# Substitutions in a nanobody against an HMA domain-containing protein

The target is an HMA domain-containing protein from a Verrucomicrobiota bacterium.

Target sequence: MDDEAKNLSGAEEYVSLSIEITKPIDPKTEKNIREAVEKADGILDDSLHLTEKTITICYDPVRLGKDEVVNLLKQAGAEFDSVQADRAPLL

Starting nanobody, numbered sequentially along the chain: QVQLVESGGGLVQAGGSLRLSCAASGSNLTIFVAGWYRQAPGKQREVVATSFSPRNTHYADSVKGRFTISRDNDKNTVDLQMNNLKPEDTADYYCRAEIIVGGSPLEPYWGQGTQVTVSS

Computed backbone of the complex, before any changes:
């Protein structure tokens, strides 16, 4: 693995997905989220951001759908009501 | 209210360098994804560089090895170092940033643009 970021090479777009969480994330849930994100193909390396009230992540819309990413986060223990996804050109 | 303001554009000879800066104004903000785009007269806007994190960046093929995107979290700025400039780099350059204000959901913002002219 080189120092260049693993990324969406060849992709024409990326999606930034933002989630407002309803329950603070404890350390075990954070670990589960990070592990699930690391296993998923199509999630941009190093793009997971966790704050007190939000989860933000980037993915390649050709490899992953919005629902797949939402389900991945729910299965890892995130609790939320609302999801926002914004598509932007990469090429 | 968040605003992005670009600076650093101007006239430069081919082979020269410029540094563009994009400053996000506002309090209690975090920049998530940031990038630089450009649009030459009569052409479609194109992506130049995108920073997903300090170590995860993407560059257009035409600028790889010459341009470097970087961030300064203390100043809330996103900079584009442009080296070995060519006449074909002449364009209006625009900053785009996805920003979280306080605990609000992430939203994209665009700057007003800064003109870069590279003369041969």
């Amino acid at each position: 693995m080189d120092d260049e970021a693993k990324n969406l090479s060849g992709a024409e777009e990326y999606v930034s997905l933002s989630i407002e969480i309803t329950k603070p994330i404890d350390p075990k849930t954070e670990k589960n989220i990070r592990e699930a994100v690391e296993k998923a193909d199509g999630i941009l390396d190093d793009s997971l951001h966790l704050t007190e009230k939000t989860i933000t992540i980037c993915y390649d819309p050709v490899r992953l759908g919005k629902d797949e990413v939402v389900n991945l986060l729910k299965q890892a223990g995130a609790e939320f009501d609302s999801v926002q996804a914004d598509r932007a050109p990469l090429l | 209210q968040v605003q992005l303001v670009e600076s650093g554009g101007g006239l430069v000879q081919a082979g020269g360098s410029l540094r563009l800066s994009c400053a996000a104004s506002g309090s209690n903000l975090t920049i998530f994804v940031a990038g630089w785009y450009r649009q030459a007269p009569g052409k479609q806007r194109e992506v130049v560089a995108t920073s997903f994190s300090p170590r995860n960046t993407h560059y257009a093929d035409s600028v790889k090895g010459r341009f470097t995107i970087s961030r300064d979290n203390d100043k809330n700025t996103v900079d584009l170092q442009m080296n070995n400039l060519k006449p074909e780099d002449t364009a209006d350059y625009y900053c785009r940033a996805e920003i979280i204000v306080g605990g609000s959901p992430l939203e994209p913002y665009w700057g007003q643009g800064t003109q870069v002219t590279v003369s041969s």

All structures here are computed, and every effect on binding is judged from those models rather than measured.

## F32→W/S53→T

The binder's F32, in CDR1, packs against target H49, T56, I57 and C58, while its S53, in CDR2, rests on target D46. The F32→W/S53→T mutant is predicted to be far less able to bind. It has no reliable pose. Both side chains grow, so either could be crowding the interface.

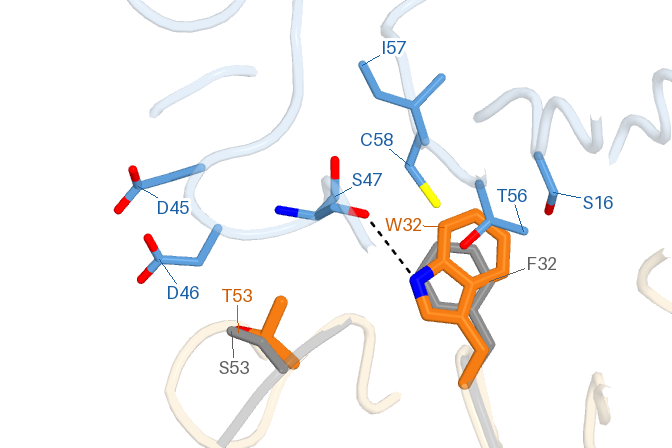
F32→W/S53→T near target D46, T56, I57 and C58, with old side chains gray, new ones orange and target residues blue. Each close-up shows one of several predicted models, with close polar atoms joined by dashes; some don't hold up in repeat predictions, and the text doesn't count them.

## E98→Q/S104→N

In CDR3, E98 hydrogen-bonds to target Y14 and S16, and S104 grazes target E20 and T54. With E98→Q/S104→N, the modelled grip is much worse. The complex becomes uncertain, perhaps because an amide accepts those hydrogen bonds less well than a carboxylate.

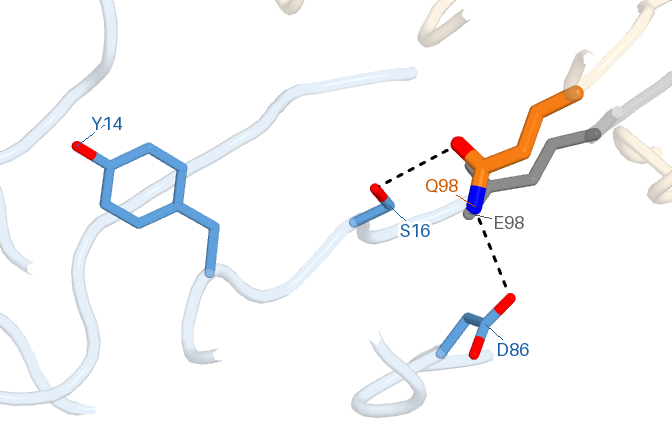
E98→Q beside target Y14, S16 and D86.

## N56→G/L106→I

CDR2's N56 hydrogen-bonds to the backbone of target D45. CDR3's L106 packs on target S18 and bonds through its backbone to S18 and Q84. The computed call on N56→G/L106→I is unfavorable. No dependable pose emerges. Glycine gives up a polar side chain, and isoleucine branches close to a bonded backbone; either might matter.

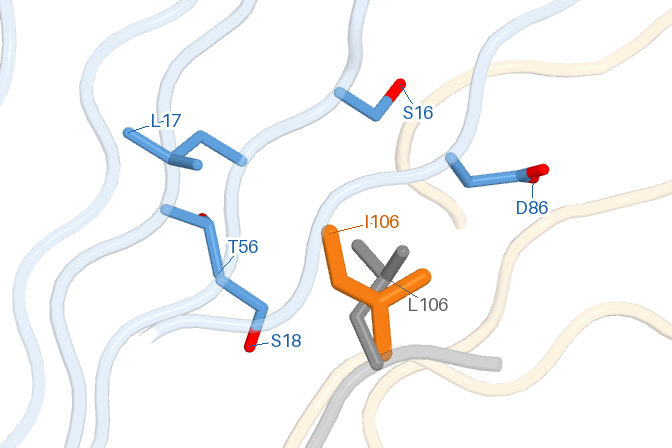
L106→I near target S16, S18 and D86.

## F32→Y/S53→K/N56→M

The binder's F32 lies against target H49 and T56 through C58, and its S53 and N56 meet target D46 and D45. F32→Y/S53→K/N56→M is a large predicted loss for binding. The nanobody cannot be placed confidently, despite offering a lysine to that acidic loop, and the three effects cannot be separated.

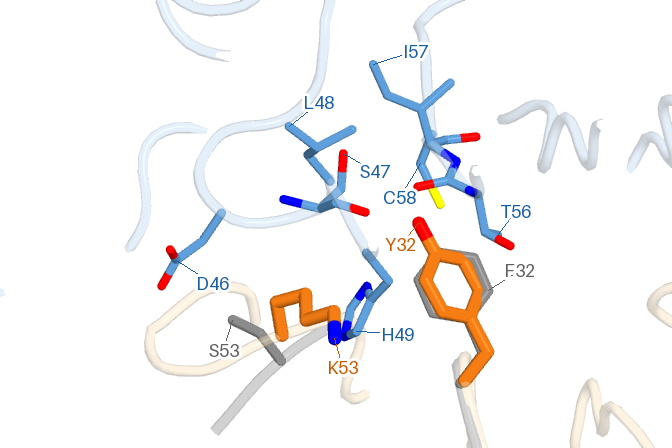
F32→Y/S53→K laid onto the earlier design's pose, near target D46, H49 and C58.

## F52→R/G103→Q/P105→K

CDR2's F52 packs among target Y14, L44, C58 and L90. In CDR3, G103 brushes target E20, K53 and T54, and P105 brushes S18, E20 and Q84. F52→R/G103→Q/P105→K sharply weakens predicted binding. The pose is unresolved, and a charge in that hydrophobic patch is my first suspect.

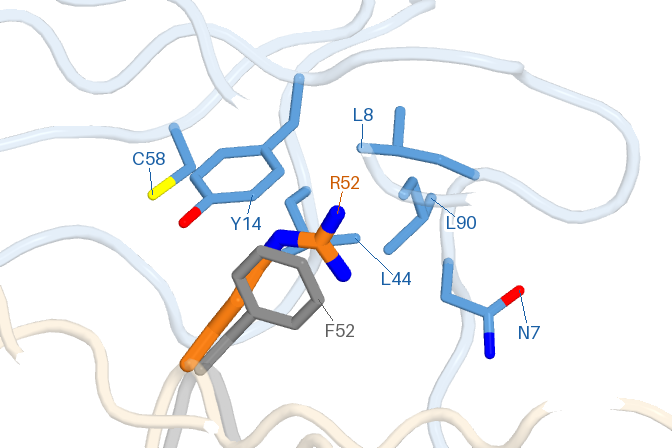
F52→R laid onto the earlier design's pose, near target Y14, L44, C58 and L90.

## S104→H/P105→Y/E107→D

These CDR3 residues make only glancing contacts: S104 with target E20 and T54, P105 with S18, E20 and Q84, and E107 with Q84. The S104→H/P105→Y/E107→D mutant is expected to bind about as well as the starting design, which remains the current lead. The histidine reaches target K53 and the tyrosine covers S18 and Q84, but framework V47 leaves target L90, possibly offsetting the added packing.

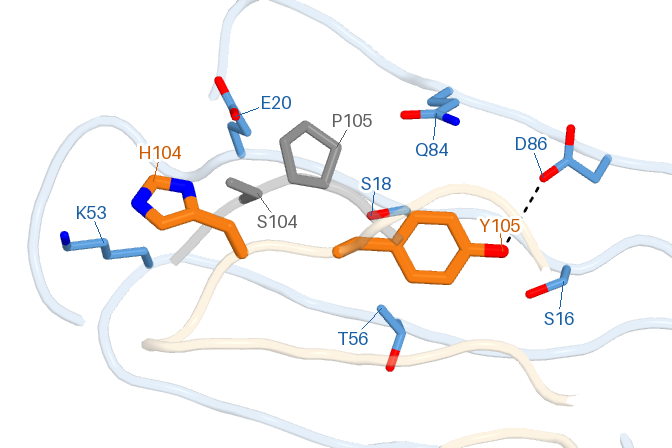
S104→H/P105→Y near target S18, K53 and Q84.

## E98→S/L106→I

The binder's E98 bonds to target Y14 and S16, and its L106 lies along target S18 and Q84. With E98→S/L106→I, the predicted hold is far poorer. No convincing complex forms. Serine is probably too short to replace glutamate, though the isoleucine may share the blame.

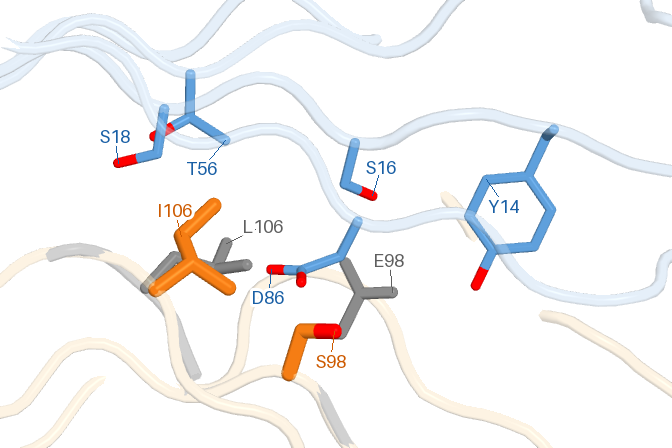
E98→S/L106→I laid onto the earlier design's pose, near target Y14, S16 and S18.

## H58→Y/L106→A

CDR2's H58 packs on target L90 and hydrogen-bonds to its backbone, while the binder's L106 rests on target S18. The modelled verdict on H58→Y/L106→A is favorable, and this mutant becomes the current lead.

The pose shifts. Y58 keeps the packing without the hydrogen bond, and A106 bonds through its backbone to target S18 and R87. Binder V33 moves from target Y14 to P89, binder T50 reaches L90, and the bonds from binder N56 to D45 and R96 to Y14 go. A smaller side chain at 106 may let the nanobody reseat.

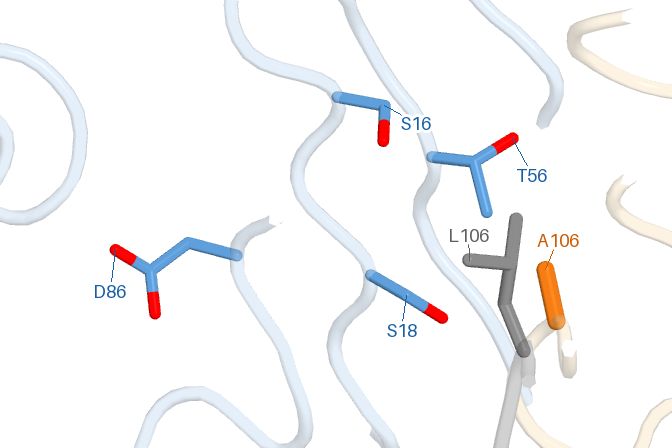
L106→A near target S16, S18 and D86.

## T30→I/N56→D

CDR1's T30 skims target H49, and the binder's N56 now packs on target L44 and hydrogen-bonds to D46. T30→I/N56→D is a heavy loss for computed binding. No pose is trustworthy, plausibly because the new aspartate is repelled by target D45 and D46.

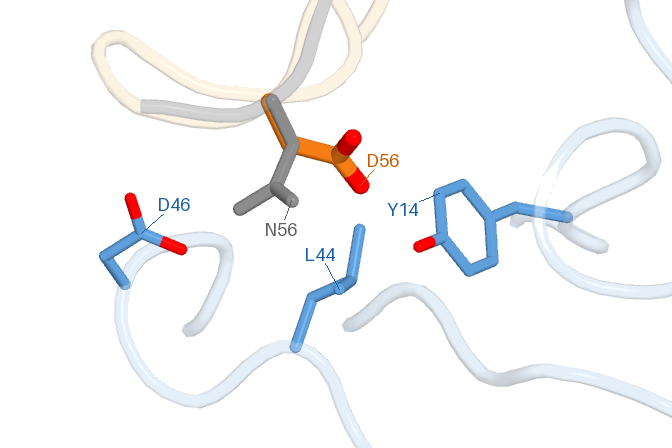
N56→D laid onto the earlier design's pose, near target L44 and D46.

## F52→I/N56→T

The binder's F52 contacts target Y14, L44, C58, P89 and L90, with its N56 alongside at L44 and D46. F52→I/N56→T strengthens predicted binding, and both substitutions are carried forward.

The pose moves again. I52 keeps most of the hydrophobic patch, trading target P89 for S47, and the threonine packs on target D45 and bonds to its backbone. Framework Y37 and V47 now pack on target P89, and binder V33 returns to Y14. The patch apparently needs no aromatic ring, and a short, neutral hydroxyl seems to suit the acidic loop.

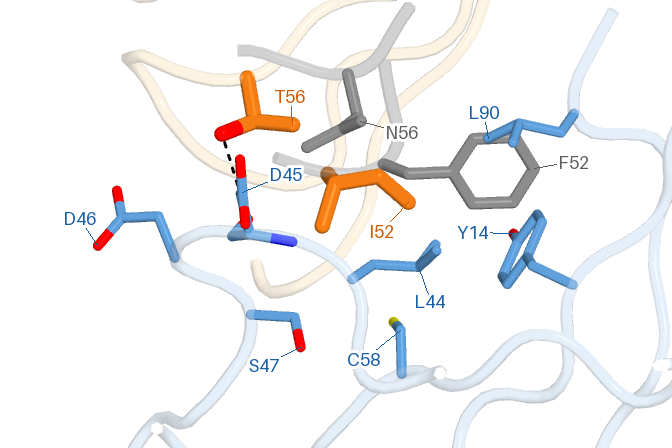
F52→I/N56→T near target Y14, L44, D45 and L90.

## F32→Y/V33→F

In CDR1, F32 covers target T56, I57 and C58, and V33 touches target Y14. The F32→Y/V33→F mutant is thought to be much less able to bind. Both rings find contacts, but the tyrosine trades target I57 for H49, binder I52 loses Y14 and C58, and binder T50 stops packing on L90. The added bulk may wedge CDR2 away.

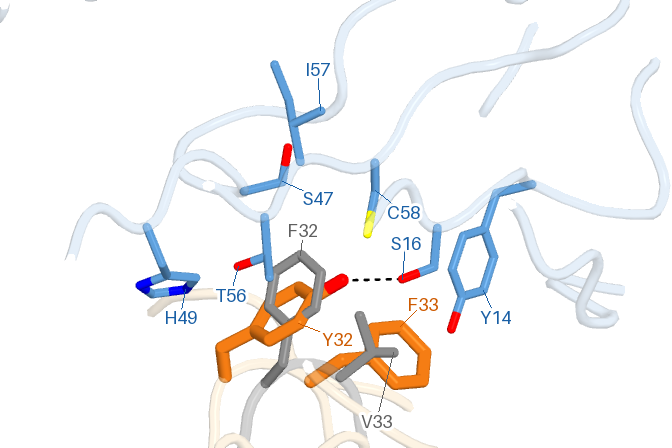
F32→Y/V33→F near target Y14, H49, T56 and C58.

## Y58→I/I100→N

The binder's Y58 packs on target L90 and L91, while CDR3's I100 grazes target H49, T51, T54 and T56. With Y58→I/I100→N, the nanobody is predicted to grip far worse. I58 reaches only L90, N100 remains peripheral, and binder T50 loses its bond to the L90 backbone. Isoleucine probably covers the two leucines less well than a broad ring does.

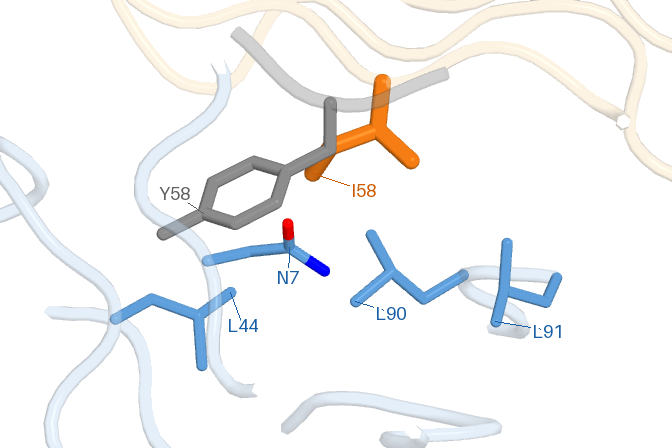
Y58→I near target L44, L90 and L91.

## S104→G

CDR3's S104 only brushes target T54. The prediction for S104→G is favorable, making it the current lead. G104 bonds to T54 through its backbone, binder I100 settles on target H49, and binder F32 reaches S47, although binder P105 stops packing on S18 and E20. Glycine's conformational freedom probably lets the loop approach more closely.

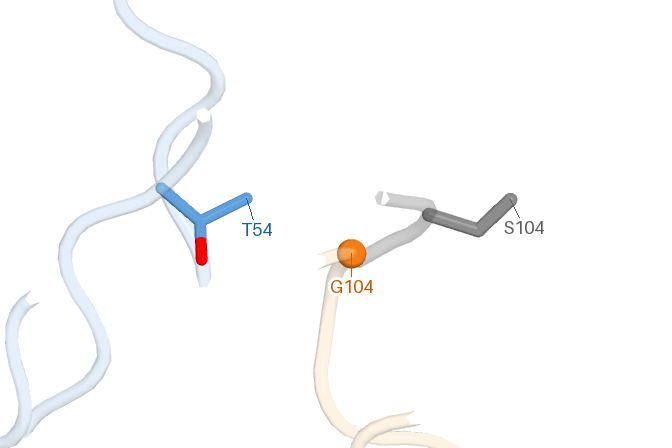
S104→G beside target T54.

## Y58→K

The binder's Y58 lies across target L90 and L91. Y58→K is a large loss for modelled binding. Lysine still touches both, and binder R96 gains a salt bridge to target D86, but binder E98 also nears that acid, I52 loses target Y14 and C58, and G102 loses its bond to target K53. A flexible, charged chain seems a poor replacement for the ring, even with the same partners.

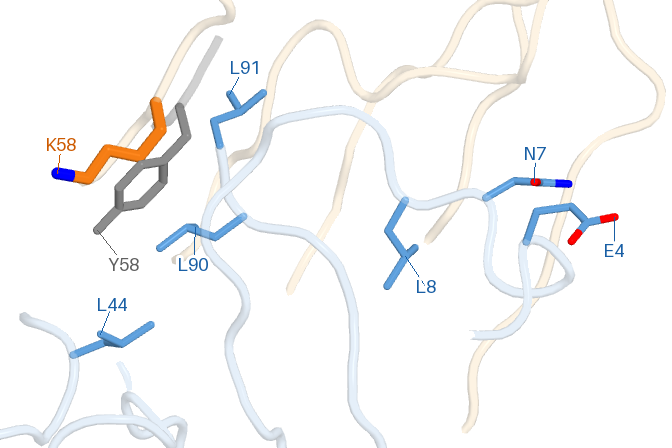
Y58→K near target L90 and L91.

## Y59→K/P105→A

CDR2's Y59 has a marginal contact with target L91, and CDR3's P105 packs on target Q84. Y59→K/P105→A greatly weakens predicted binding. Neither new residue touches much, binder F32 and I100 both leave target H49, and binder G102 releases K53. Proline may have been holding the glycine-rich loop in shape.

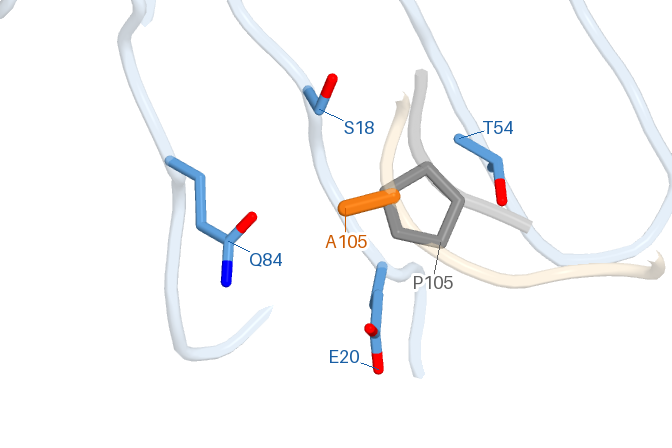
P105→A near target S18, E20 and Q84.

## I100→Y/P105→N

The binder's I100 rests on target H49, and its P105 on target Q84. The I100→Y/P105→N mutant is expected to be far less able to bind. Y100 moves to target T54, and N105 packs on S18 and bonds to the E20 backbone. Meanwhile binder F32 loses target S47, I57 and C58, so the new contacts seem to come at the expense of central packing.

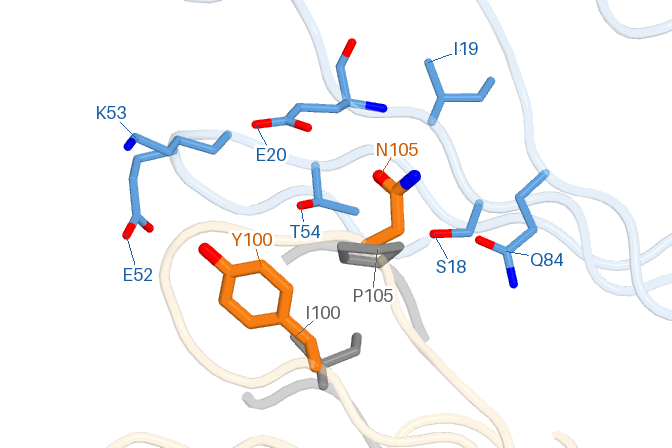
I100→Y/P105→N near target S18, E20 and T54.

## S53→N

CDR2's S53 packs against target D46. With S53→N, the computed grip is worse. Asparagine adds hydrogen bonds to the backbones of target D45 and D46, but binder T56 loses its bond to D46, I52 leaves target Y14, and E98 approaches target D86. The larger side chain may displace its neighbors.

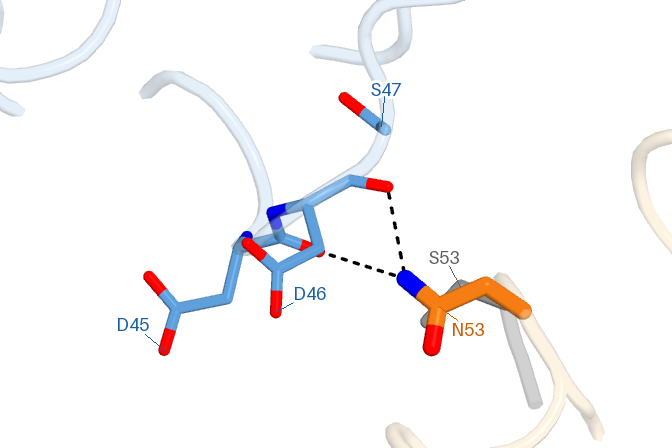
S53→N beside target D45, D46 and S47.

## T57→L/A106→L

CDR2's T57 has no lasting target contact, while CDR3's A106 bonds through its backbone to target S18. The predicted call on T57→L/A106→L is unfavorable. L57 stays clear of the target, and L106 packs on S18 with a backbone bond to Q84 instead. Binder I100, G102 and G103 lose target H49, K53 and T51, respectively, suggesting that leucine at 106 levers CDR3 away.

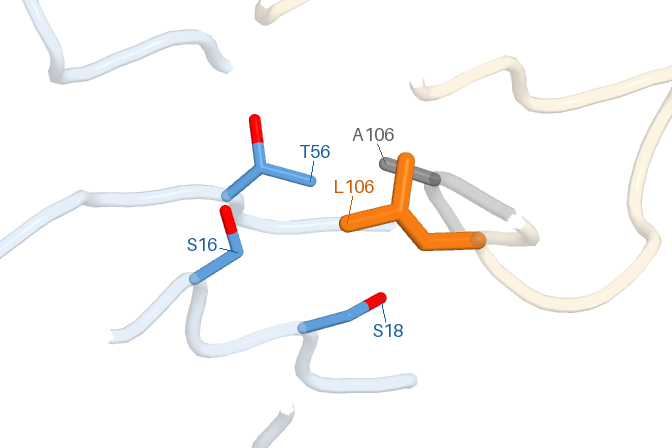
A106→L near target S16, S18 and T56.

## N28→D/P54→E/T57→L

N28 in CDR1, and P54 and T57 in CDR2, make no persistent contact with the target. N28→D/P54→E/T57→L is a predicted gain for binding and becomes the current lead. The replacements make none either, and binder I52 loses target C58, so the contacts do not explain the gain. L57's presence here does point to A106→L as the likelier liability in the previous mutant.

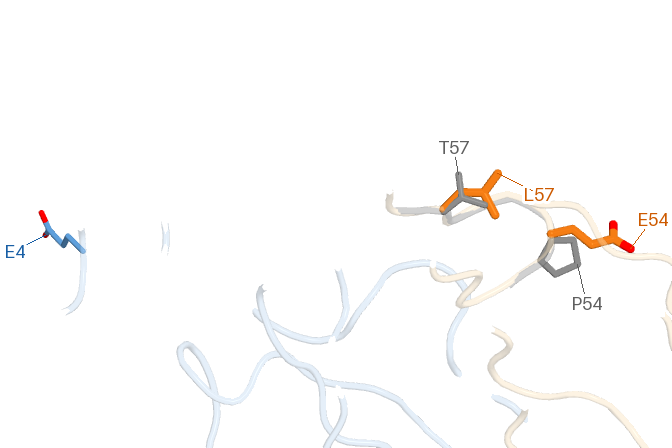
P54→E/T57→L with target E4.

## What the predictions favor against this target

That last mutant is the best overall, with a confidently modelled interface and far better predicted binding than the start. It carries N28→D/F52→I/P54→E/N56→T/T57→L/H58→Y/S104→G/L106→A.

Final sequence: QVQLVESGGGLVQAGGSLRLSCAASGSDLTIFVAGWYRQAPGKQREVVATSISERTLYYADSVKGRFTISRDNDKNTVDLQMNNLKPEDTADYYCRAEIIVGGGPAEPYWGQGTQVTVSS

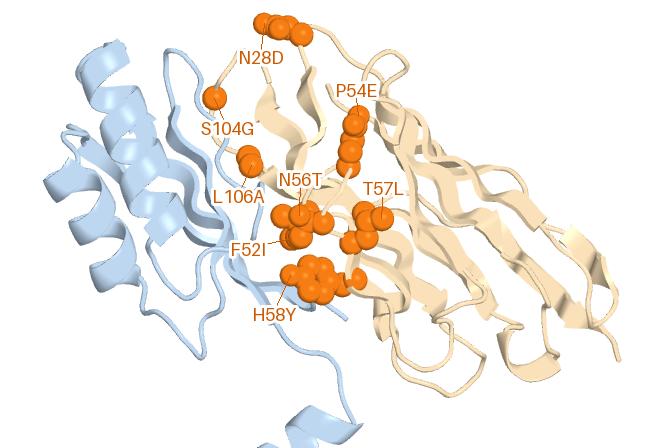
The final complex, with the target pale blue, the binder pale orange and side chains that differ from the start as orange spheres.

The predictions favor closely fitted hydrophobic packing. Binder F32 covers target S47, H49 and T56 through C58, with V33 on target Y14 and I100 on H49. Binder I52 meets target L44 and L90, while Y37, V47, T50 and an aromatic at 58 gather around the target's P89, L90 and L91.

The target's acidic D45 and D46 suit small, neutral polar residues at binder 53 and 56, with binder R55 supplying a salt bridge to D46. Binder R96 and E98 hydrogen-bond to target Y14, and E98 also to S16. CDR3 fares best with glycines at 102 through 104, proline at 105 and alanine at 106, which appear to bring its backbone against target S18, T51, K53 and T54.

The clearest things to avoid, each modelled alone, are lysine at binder 58 and asparagine at 53. Evidence from combined substitutions also argues against extra bulk at 32, 33 or 106, charge at 52, an acid at 56, and replacing E98 or I100. New contacts are not enough when they disturb the packing already in place.